# Designing a nanobody against Avd, substitution by substitution

The target is Avd, a protein from a bacterial diversity-generating retroelement. The site is mostly helical surface, with a short loop at one edge.

Target sequence: MVELSRMEVRADDVIQYGYIAVKQFPKSEKFVLATRITDTMWELAALISSAIDAQYNSDKIKLMKEADRELRKLRIMVRNSMKLGFLPFKKYEHWSKLNDELGRMIGAWMRQISNRKG

Starting nanobody: QVQLVESGGGLVRPGGSLRLSCAASGSIDIIKYMGWYRQAPGKQRELVARIFGSGYTLYADSVKGRFTISRDNAKNAVYLQMNSLKPEDTAVYYCNAKLFFSRGEGYWGQGTQVTVSS

The predicted pose of the binder on its target:
């Protein structure tokens, strides 16, 4: 069973590292790409939090699907931050590992909820 | 720190309406959810409604269809529209806010009295 407190911890890890990573962006991108990245990370955390506390399994699954979509957007922005030269490969690699771990937890949790009796 | 101030309580006839307001001051951008609880004399405090950063809302069964929670992010405020009020809705209503990285039940307002009687 996926530990819900661990999922929130992983989301916090993504956010904390994301803030470290965007500090190194060129000043011209700090108000554009960096802002979009941080907004996406906070939306991701908000969706996970509400999914955990949602009243019905159908709502939990819907909110986690939205969280998974936000995570896909984050992966795109992180990958392109590296390709555009804003982010060193080692930081890209670490951030991607955190994002992938969170993605696996979201998927596993959705399967657990879908496989429950009823 | 977050401070919560409720307003909008009062005396109303059965079938009437009231709109409660809760103004938050402080670091509202890190708020995980805001909500309303109520406590009648001699009873335990019970959840009435909650709104999350994602926009997800949940309600106690006893108020579904009659009460609507909403949030105005620009004003750092949360509202509870209470329609079709019944004598059993009589209680002190408390605003509550929970932060993402905080422990415990979060912050509480002082409460506002709602009385529904002929």
């Amino acid at each position: 069973m996926v530990e819900l407190s661990r999922m929130e911890v992983r989301a916090d890890d993504v956010i904390q590292y994301g803030y470290i990573a965007v500090k190194q962006f060129p000043k011209s991108e700090k108000f554009v790409l960096a802002t979009r990245i941080t907004d996406t990370m906070w939306e991701l955390a908000a969706l996970i939090s509400s999914a955990i506390d949602a009243q019905y399994n159908s709502d939990k699954i819907k909110l986690m699907k939205e969280a998974d979509r936000e995570l896909r957007k984050l992966r795109i922005m992180v990958r392109n931050s590296m390709k555009l030269g804003f982010l060193p490969f080692k930081k890209y690699e670490h951030w991607s590992k955190l994002n992938d771990e969170l993605g696996r937890m979201i998927g596993a949790w959705m399967r657990q909820i879908s496989n429950r009796k009823g | 720190q977050v401070q919560l101030v409720e307003s909008g309580g009062g005396l109303v006839r059965p079938g009437g309406s009231l709109r409660l307001s809760c103004a938050a001051s402080g670091s509202i951008d890190i708020i995980k959810y805001m909500g309303w609880y109520r406590q009648a004399p001699g009873k335990q405090r019970e959840l009435v409604a909650r709104i999350f950063g994602s926009g997800y809302t949940l309600y106690a069964d006893s108020v579904k269809g009659r009460f609507t929670i909403s949030r105005d992010n620009a004003k750092n405020a949360v509202y509870l529209q209470m329609n079709s009020l019944k004598p059993e809705d009589t209680a002190v209503y408390y605003c509550n806010a929970k932060l993402f990285f905080s422990r415990g039940e979060g912050y509480w307002g002082q409460g506002t009295q709602v009385t529904v009687s002929s």

Numbering runs sequentially along each chain, not by an antibody scheme. All structures and outcomes here are computed predictions, untested by experiment.

Initially, the binder's CDR2 loop lies along target residues A46 to L63, its CDR3 phenylalanines F100 and F101 meet target W42, and its CDR1 residue K32 forms a salt bridge with target E8. Each variant is built on the running best and compared with it. Substitutions are always in the binder.

## S to W at position 54, F to N at position 101

Q: How would this pair change engagement with the target?

A: Predicted engagement is far weaker, and the starting design stays. S54 packed against target A46 and L47 and hydrogen-bonded to S50, while F101 lay against target D12 and W42. The variant has no reliable placement. Crowding at 54 or lost aromatic packing at 101 could be responsible.

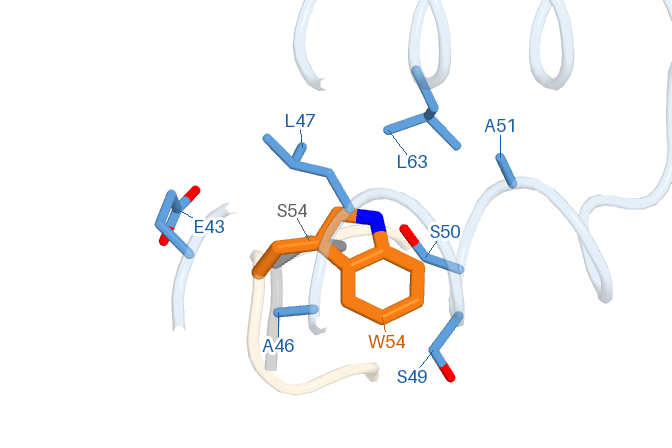
S to W at position 54, laid onto the earlier pose near target A46, L47 and S50, with the old side chain gray, the new one orange and target residues blue. Each close-up shows one of several predicted models, with close polar atoms joined by dashes; the description keeps to bonds found in a majority of the models.

## D to F at position 29

Q: Is this a better, worse or equivalent binder?

A: Better, by prediction, and it becomes the running best. In CDR1, D29 had no stable contact, whereas F29 packs against target W42. An aromatic ring probably covers that tryptophan in a way a small, charged aspartate cannot.

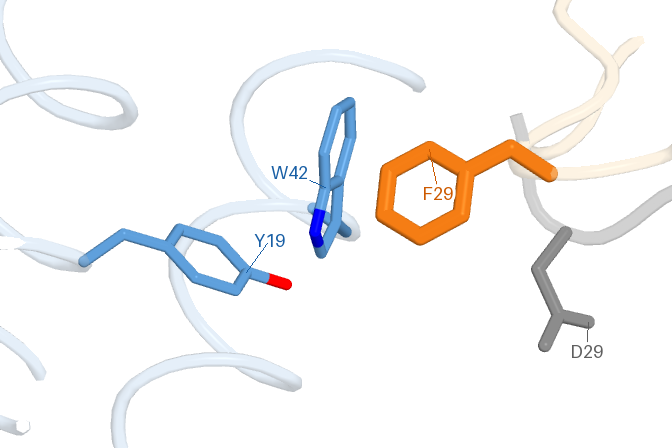
D to F at position 29 near target Y19 and W42, with the old binder laid onto the new pose.

## S to Y at position 54

Q: Could this substitution boost binding?

A: No, predicted binding falls sharply, so S54 stays. Its contacts with target A46, L47 and S50 give way to an uncertain pose. This lone substitution suggests that a large ring does not fit so close to the helix.

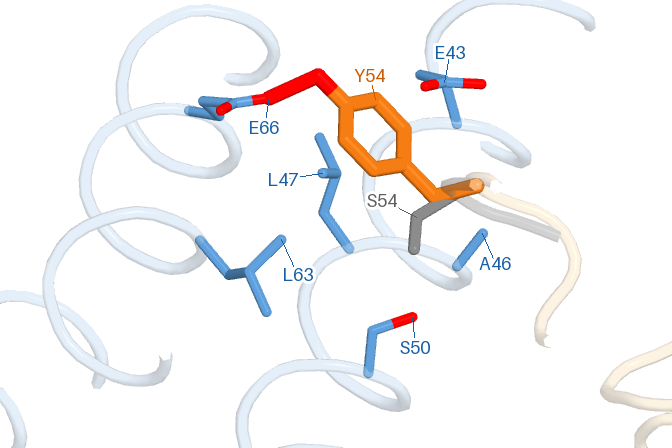
S to Y at position 54 near target A46, L47 and S50.

## F to Y at position 52, S to N at position 54

Q: Does this pair make a weaker binder?

A: No, the prediction is a stronger one, and both carry forward. Y52 keeps the packing on target S49, S50 and D53 and adds a hydrogen bond to D53. N54, still compact and polar, gives up target L47 but retains A46 and the bond to S50. Binder L58 also gains contact with target D53. Neither substitution can take sole credit.

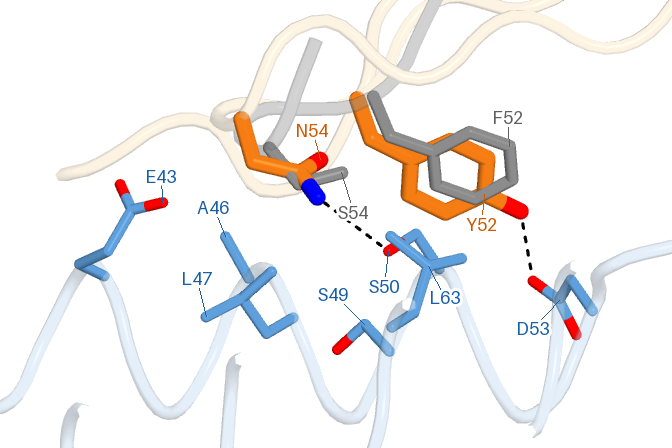
F to Y at position 52 and S to N at position 54 near target A46, S49, S50 and D53.

## G to L at position 53, F to Y at position 100

Q: What do these substitutions mean for binding?

A: Predicted binding is enhanced, and both join the running best. G53 only grazed target A46, while L53 packs against A46 and W42. Y100 keeps the ring contacts with target W42 and A45, adding hydrogen bonds to S49 and the backbone of A45 and A46. Extra nonpolar packing and polar anchoring may both help.

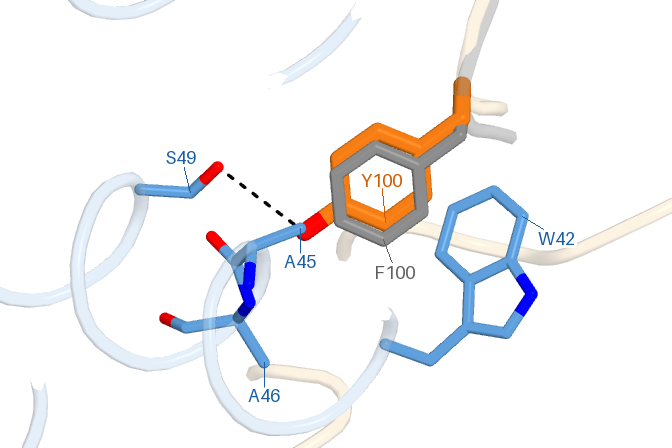
F to Y at position 100 near target W42, A45, A46 and S49.

## Y to F at position 52

Q: How would this reversal change engagement?

A: Predicted engagement is about the same, and Y52 stays. F52 still packs on target S49, S50 and D53 but loses the hydrogen bond to D53, while framework residue K64 gains one to target Q55. The ring appears to matter more than its hydroxyl.

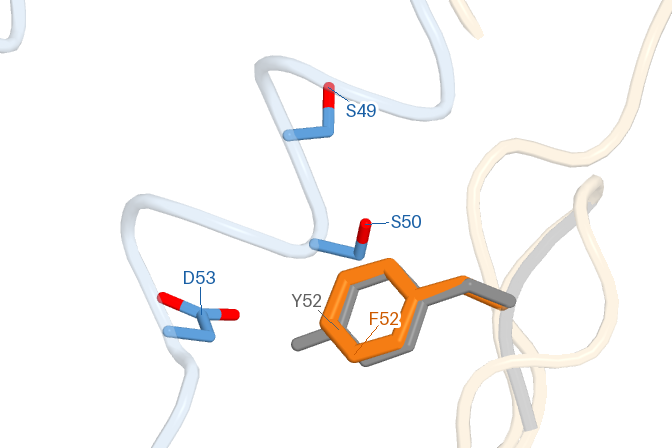
Y to F at position 52 near target S49, S50 and D53.

## F to M at position 29, Y to M at position 52

Q: Better binder, worse binder or equivalent?

A: Far worse, as modelled, and neither is kept. F29 covered target W42, and Y52 lay across target S49, S50 and D53. With two methionines, no dependable pose emerges. Flexible chains may replace flat rings poorly at one or both positions.

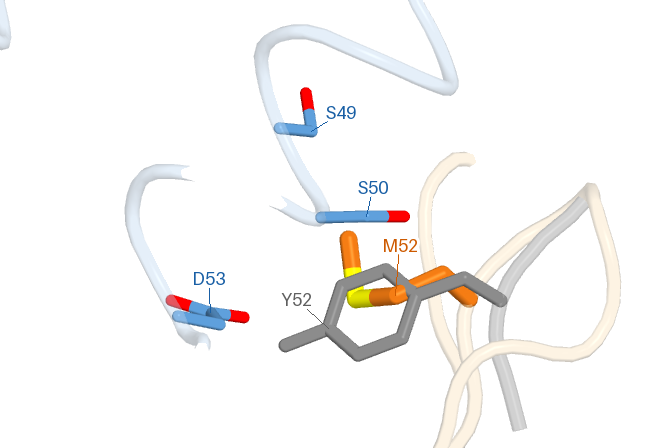
Y to M at position 52 near target S49, S50 and D53.

## N to S at position 54, Y to F at position 100

Q: Could these reversals boost binding?

A: No, predicted binding drops, so both are discarded. S54 regains target L47 and still bonds to S50. F100 keeps its packing but loses the hydrogen bonds to target A45, A46 and S49. Elsewhere, binder F101 loses target Q16, and binder Y56 gains a bond to the target's Q55 backbone. The missing hydroxyl is a plausible cause, though it is not isolated.

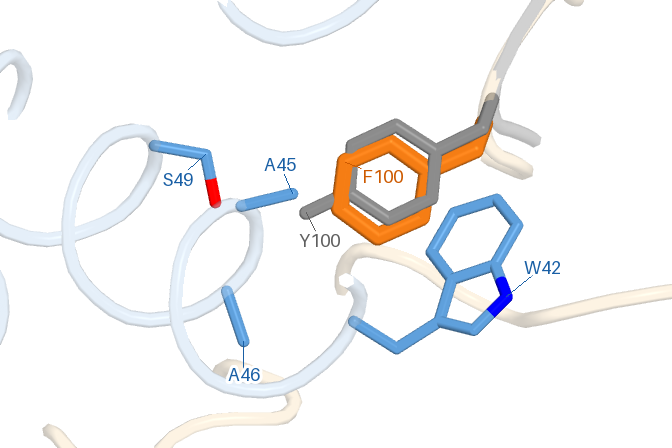
Y to F at position 100 near target W42, A45, A46 and S49.

## F to Y at position 29, I to Q at position 30

Q: Does this pair weaken the binder?

A: No, predicted binding is roughly unchanged, and the running best stands. Both positions pack on target W42 before and after, so this patch seems to tolerate some polarity.

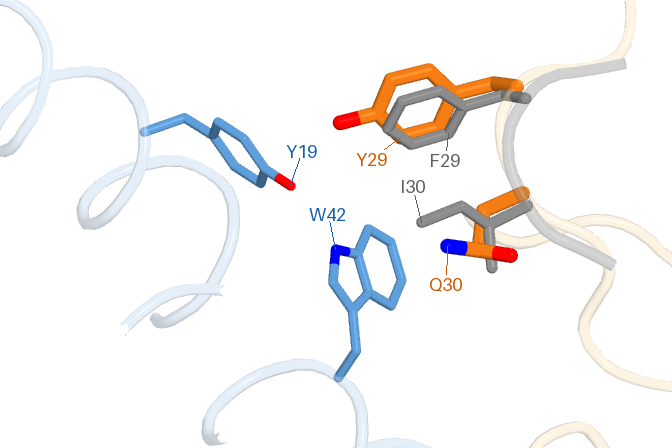
F to Y at position 29 and I to Q at position 30 near target Y19 and W42.

## L to V at position 53, Y to Q at position 56

Q: What is the consequence for binding?

A: Predicted binding is greatly reduced, and both are dropped. L53 touched target W42 and A46. Binder Y56 packed on target S50, A54, D59 and L63 and hydrogen-bonded to D59. The variant cannot be placed with confidence, perhaps because both replacements offer less packing surface.

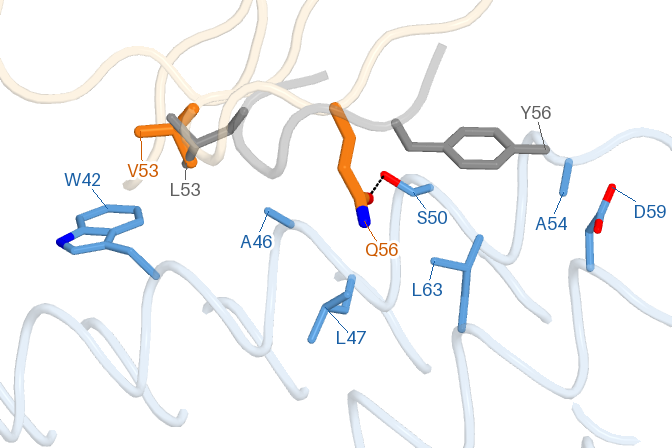
L to V at position 53 and Y to Q at position 56 near target W42, A46, A54, D59 and L63.

## Y to W at position 52, N to F at position 54

Q: How would this pair alter engagement?

A: Modelled engagement is much weaker, and neither is retained. Y52 and N54 hydrogen-bonded to target D53 and S50 respectively, but the variant has no trustworthy pose. A ring at 54 again suggests crowding, which leaves the effect of W52 unclear.

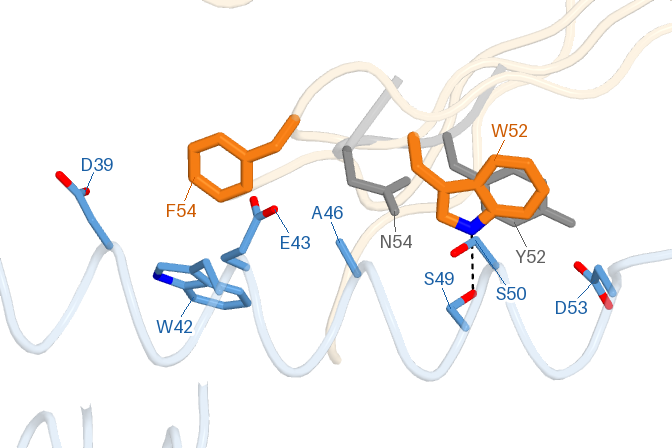
Y to W at position 52 and N to F at position 54 near target A46, S49, S50 and D53.

## I to M at position 30, Y to H at position 52

Q: Is the result better, worse or equivalent?

A: A better predicted binder, and the new running best. M30 packs on target W42 as isoleucine did. H52, a smaller polar ring, preserves tyrosine's packing and its bond to target D53. Binder F29 now also reaches target Y19, which may help, but the contacts do not show which substitution is responsible.

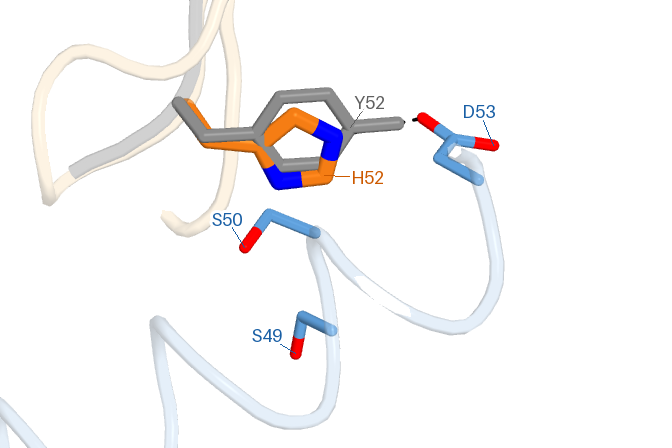
Y to H at position 52 near target S49, S50 and D53.

## L to V at position 53

Q: Could this substitution alone boost binding?

A: No, binding is predicted to fall, and L53 stays. Leucine packed on target A46, which the shorter valine only brushes. Binder F29 also loses target Y19, and Y100 loses its bond to target S49. Leucine's reach probably helps seat the neighbouring loops.

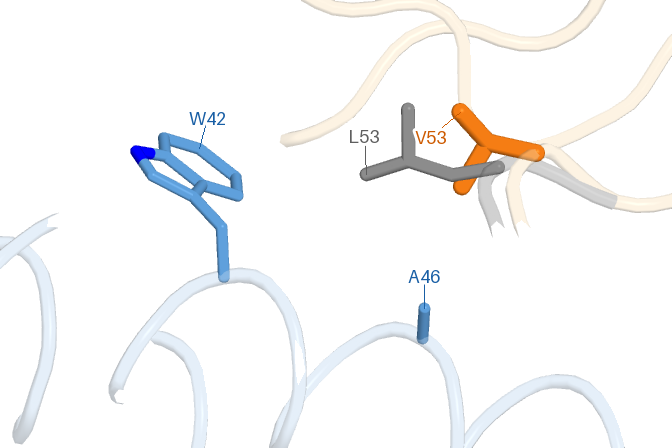
L to V at position 53 near target W42 and A46.

## N to H at position 54, Y to D at position 56

Q: Does this pair make the binder weaker?

A: Yes, far weaker by prediction, so both are set aside. N54 bonded to target S50 and binder Y56 to target D59, but now the pose is unresolved. Histidine may crowd position 54, while aspartate removes a ring and could repel D59.

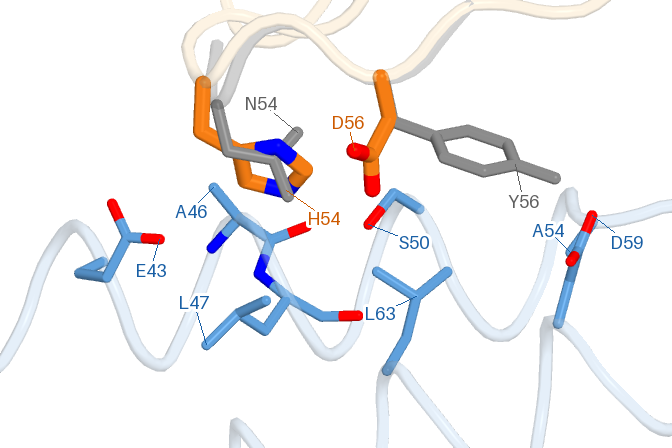
N to H at position 54 and Y to D at position 56, laid onto the earlier pose near target A46, S50, D59 and L63.

## L to N at position 53, Y to R at position 100

Q: What happens to binding with these substitutions?

A: Predicted binding is sharply reduced, and neither carries forward. N53 scarcely reaches target A46. R100 keeps target W42, A45 and S49 and adds a salt bridge to D12, but loses tyrosine's bonds to the target backbone. Binder F29 loses both target Y19 and W42. The new charge pair apparently cannot offset these losses.

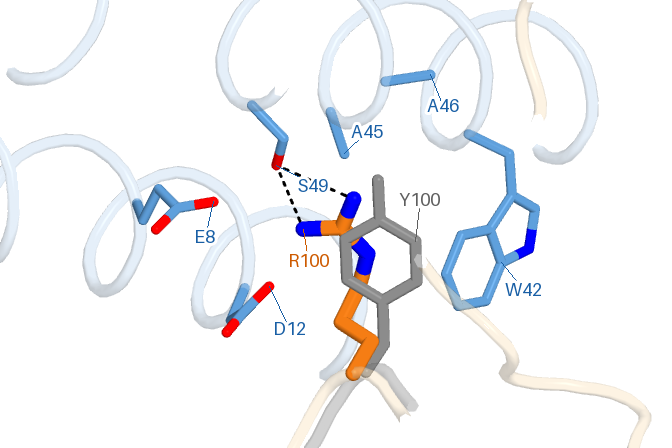
Y to R at position 100 near target D12, W42, A45 and S49.

## R to K at position 50, Y to P at position 100

Q: How would these substitutions change engagement?

A: Predicted engagement weakens, and the running best holds. In CDR2, K50 preserves arginine's salt bridge to target D53. P100 keeps only target W42, losing A45 and all of tyrosine's hydrogen bonds. Other contacts shift both ways: binder K32, for example, gains a salt bridge to target D12 but leaves S49. Proline seems the likelier cause, though it is not tested alone.

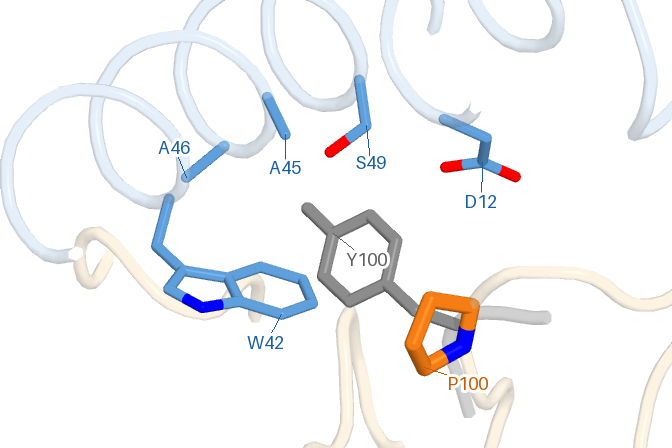
Y to P at position 100 near target W42, A45, A46 and S49.

## The overall best design

The best design carries F29, M30, H52, L53, N54 and Y100. It is predicted to bind far better than the start, with a confidently modelled interface.

Final sequence: QVQLVESGGGLVRPGGSLRLSCAASGSIFMIKYMGWYRQAPGKQRELVARIHLNGYTLYADSVKGRFTISRDNAKNAVYLQMNSLKPEDTAVYYCNAKLYFSRGEGYWGQGTQVTVSS

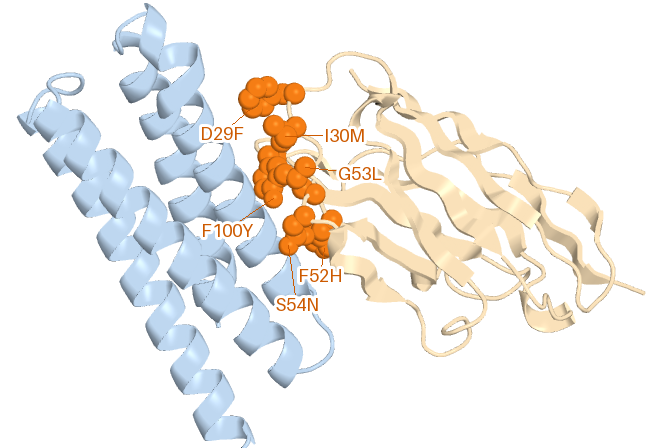
The final complex, with the target pale blue, the binder pale orange and side chains that differ from the start as orange spheres.

## What Avd wants from a binder

The predictions favor surrounding target W42 with an aromatic residue at binder position 29, supported by M30, Y100 and F101. Tyrosine suits position 100, where it both packs and hydrogen-bonds to the helix.

In CDR2, they favor a modest ring at 52 (H, Y or F), leucine at 53 to reach target A46, and a compact polar residue at 54 to bond with target S50. Tyrosine at 56 spans target A54, D59 and L63, while binder K32 and R50 pair with target E8 and D53.

The clearest things to avoid are a large ring at 54 and a shorter side chain at 53. Replacing binder Y56, Y100 or F101 also looks risky, although those substitutions only appear alongside others.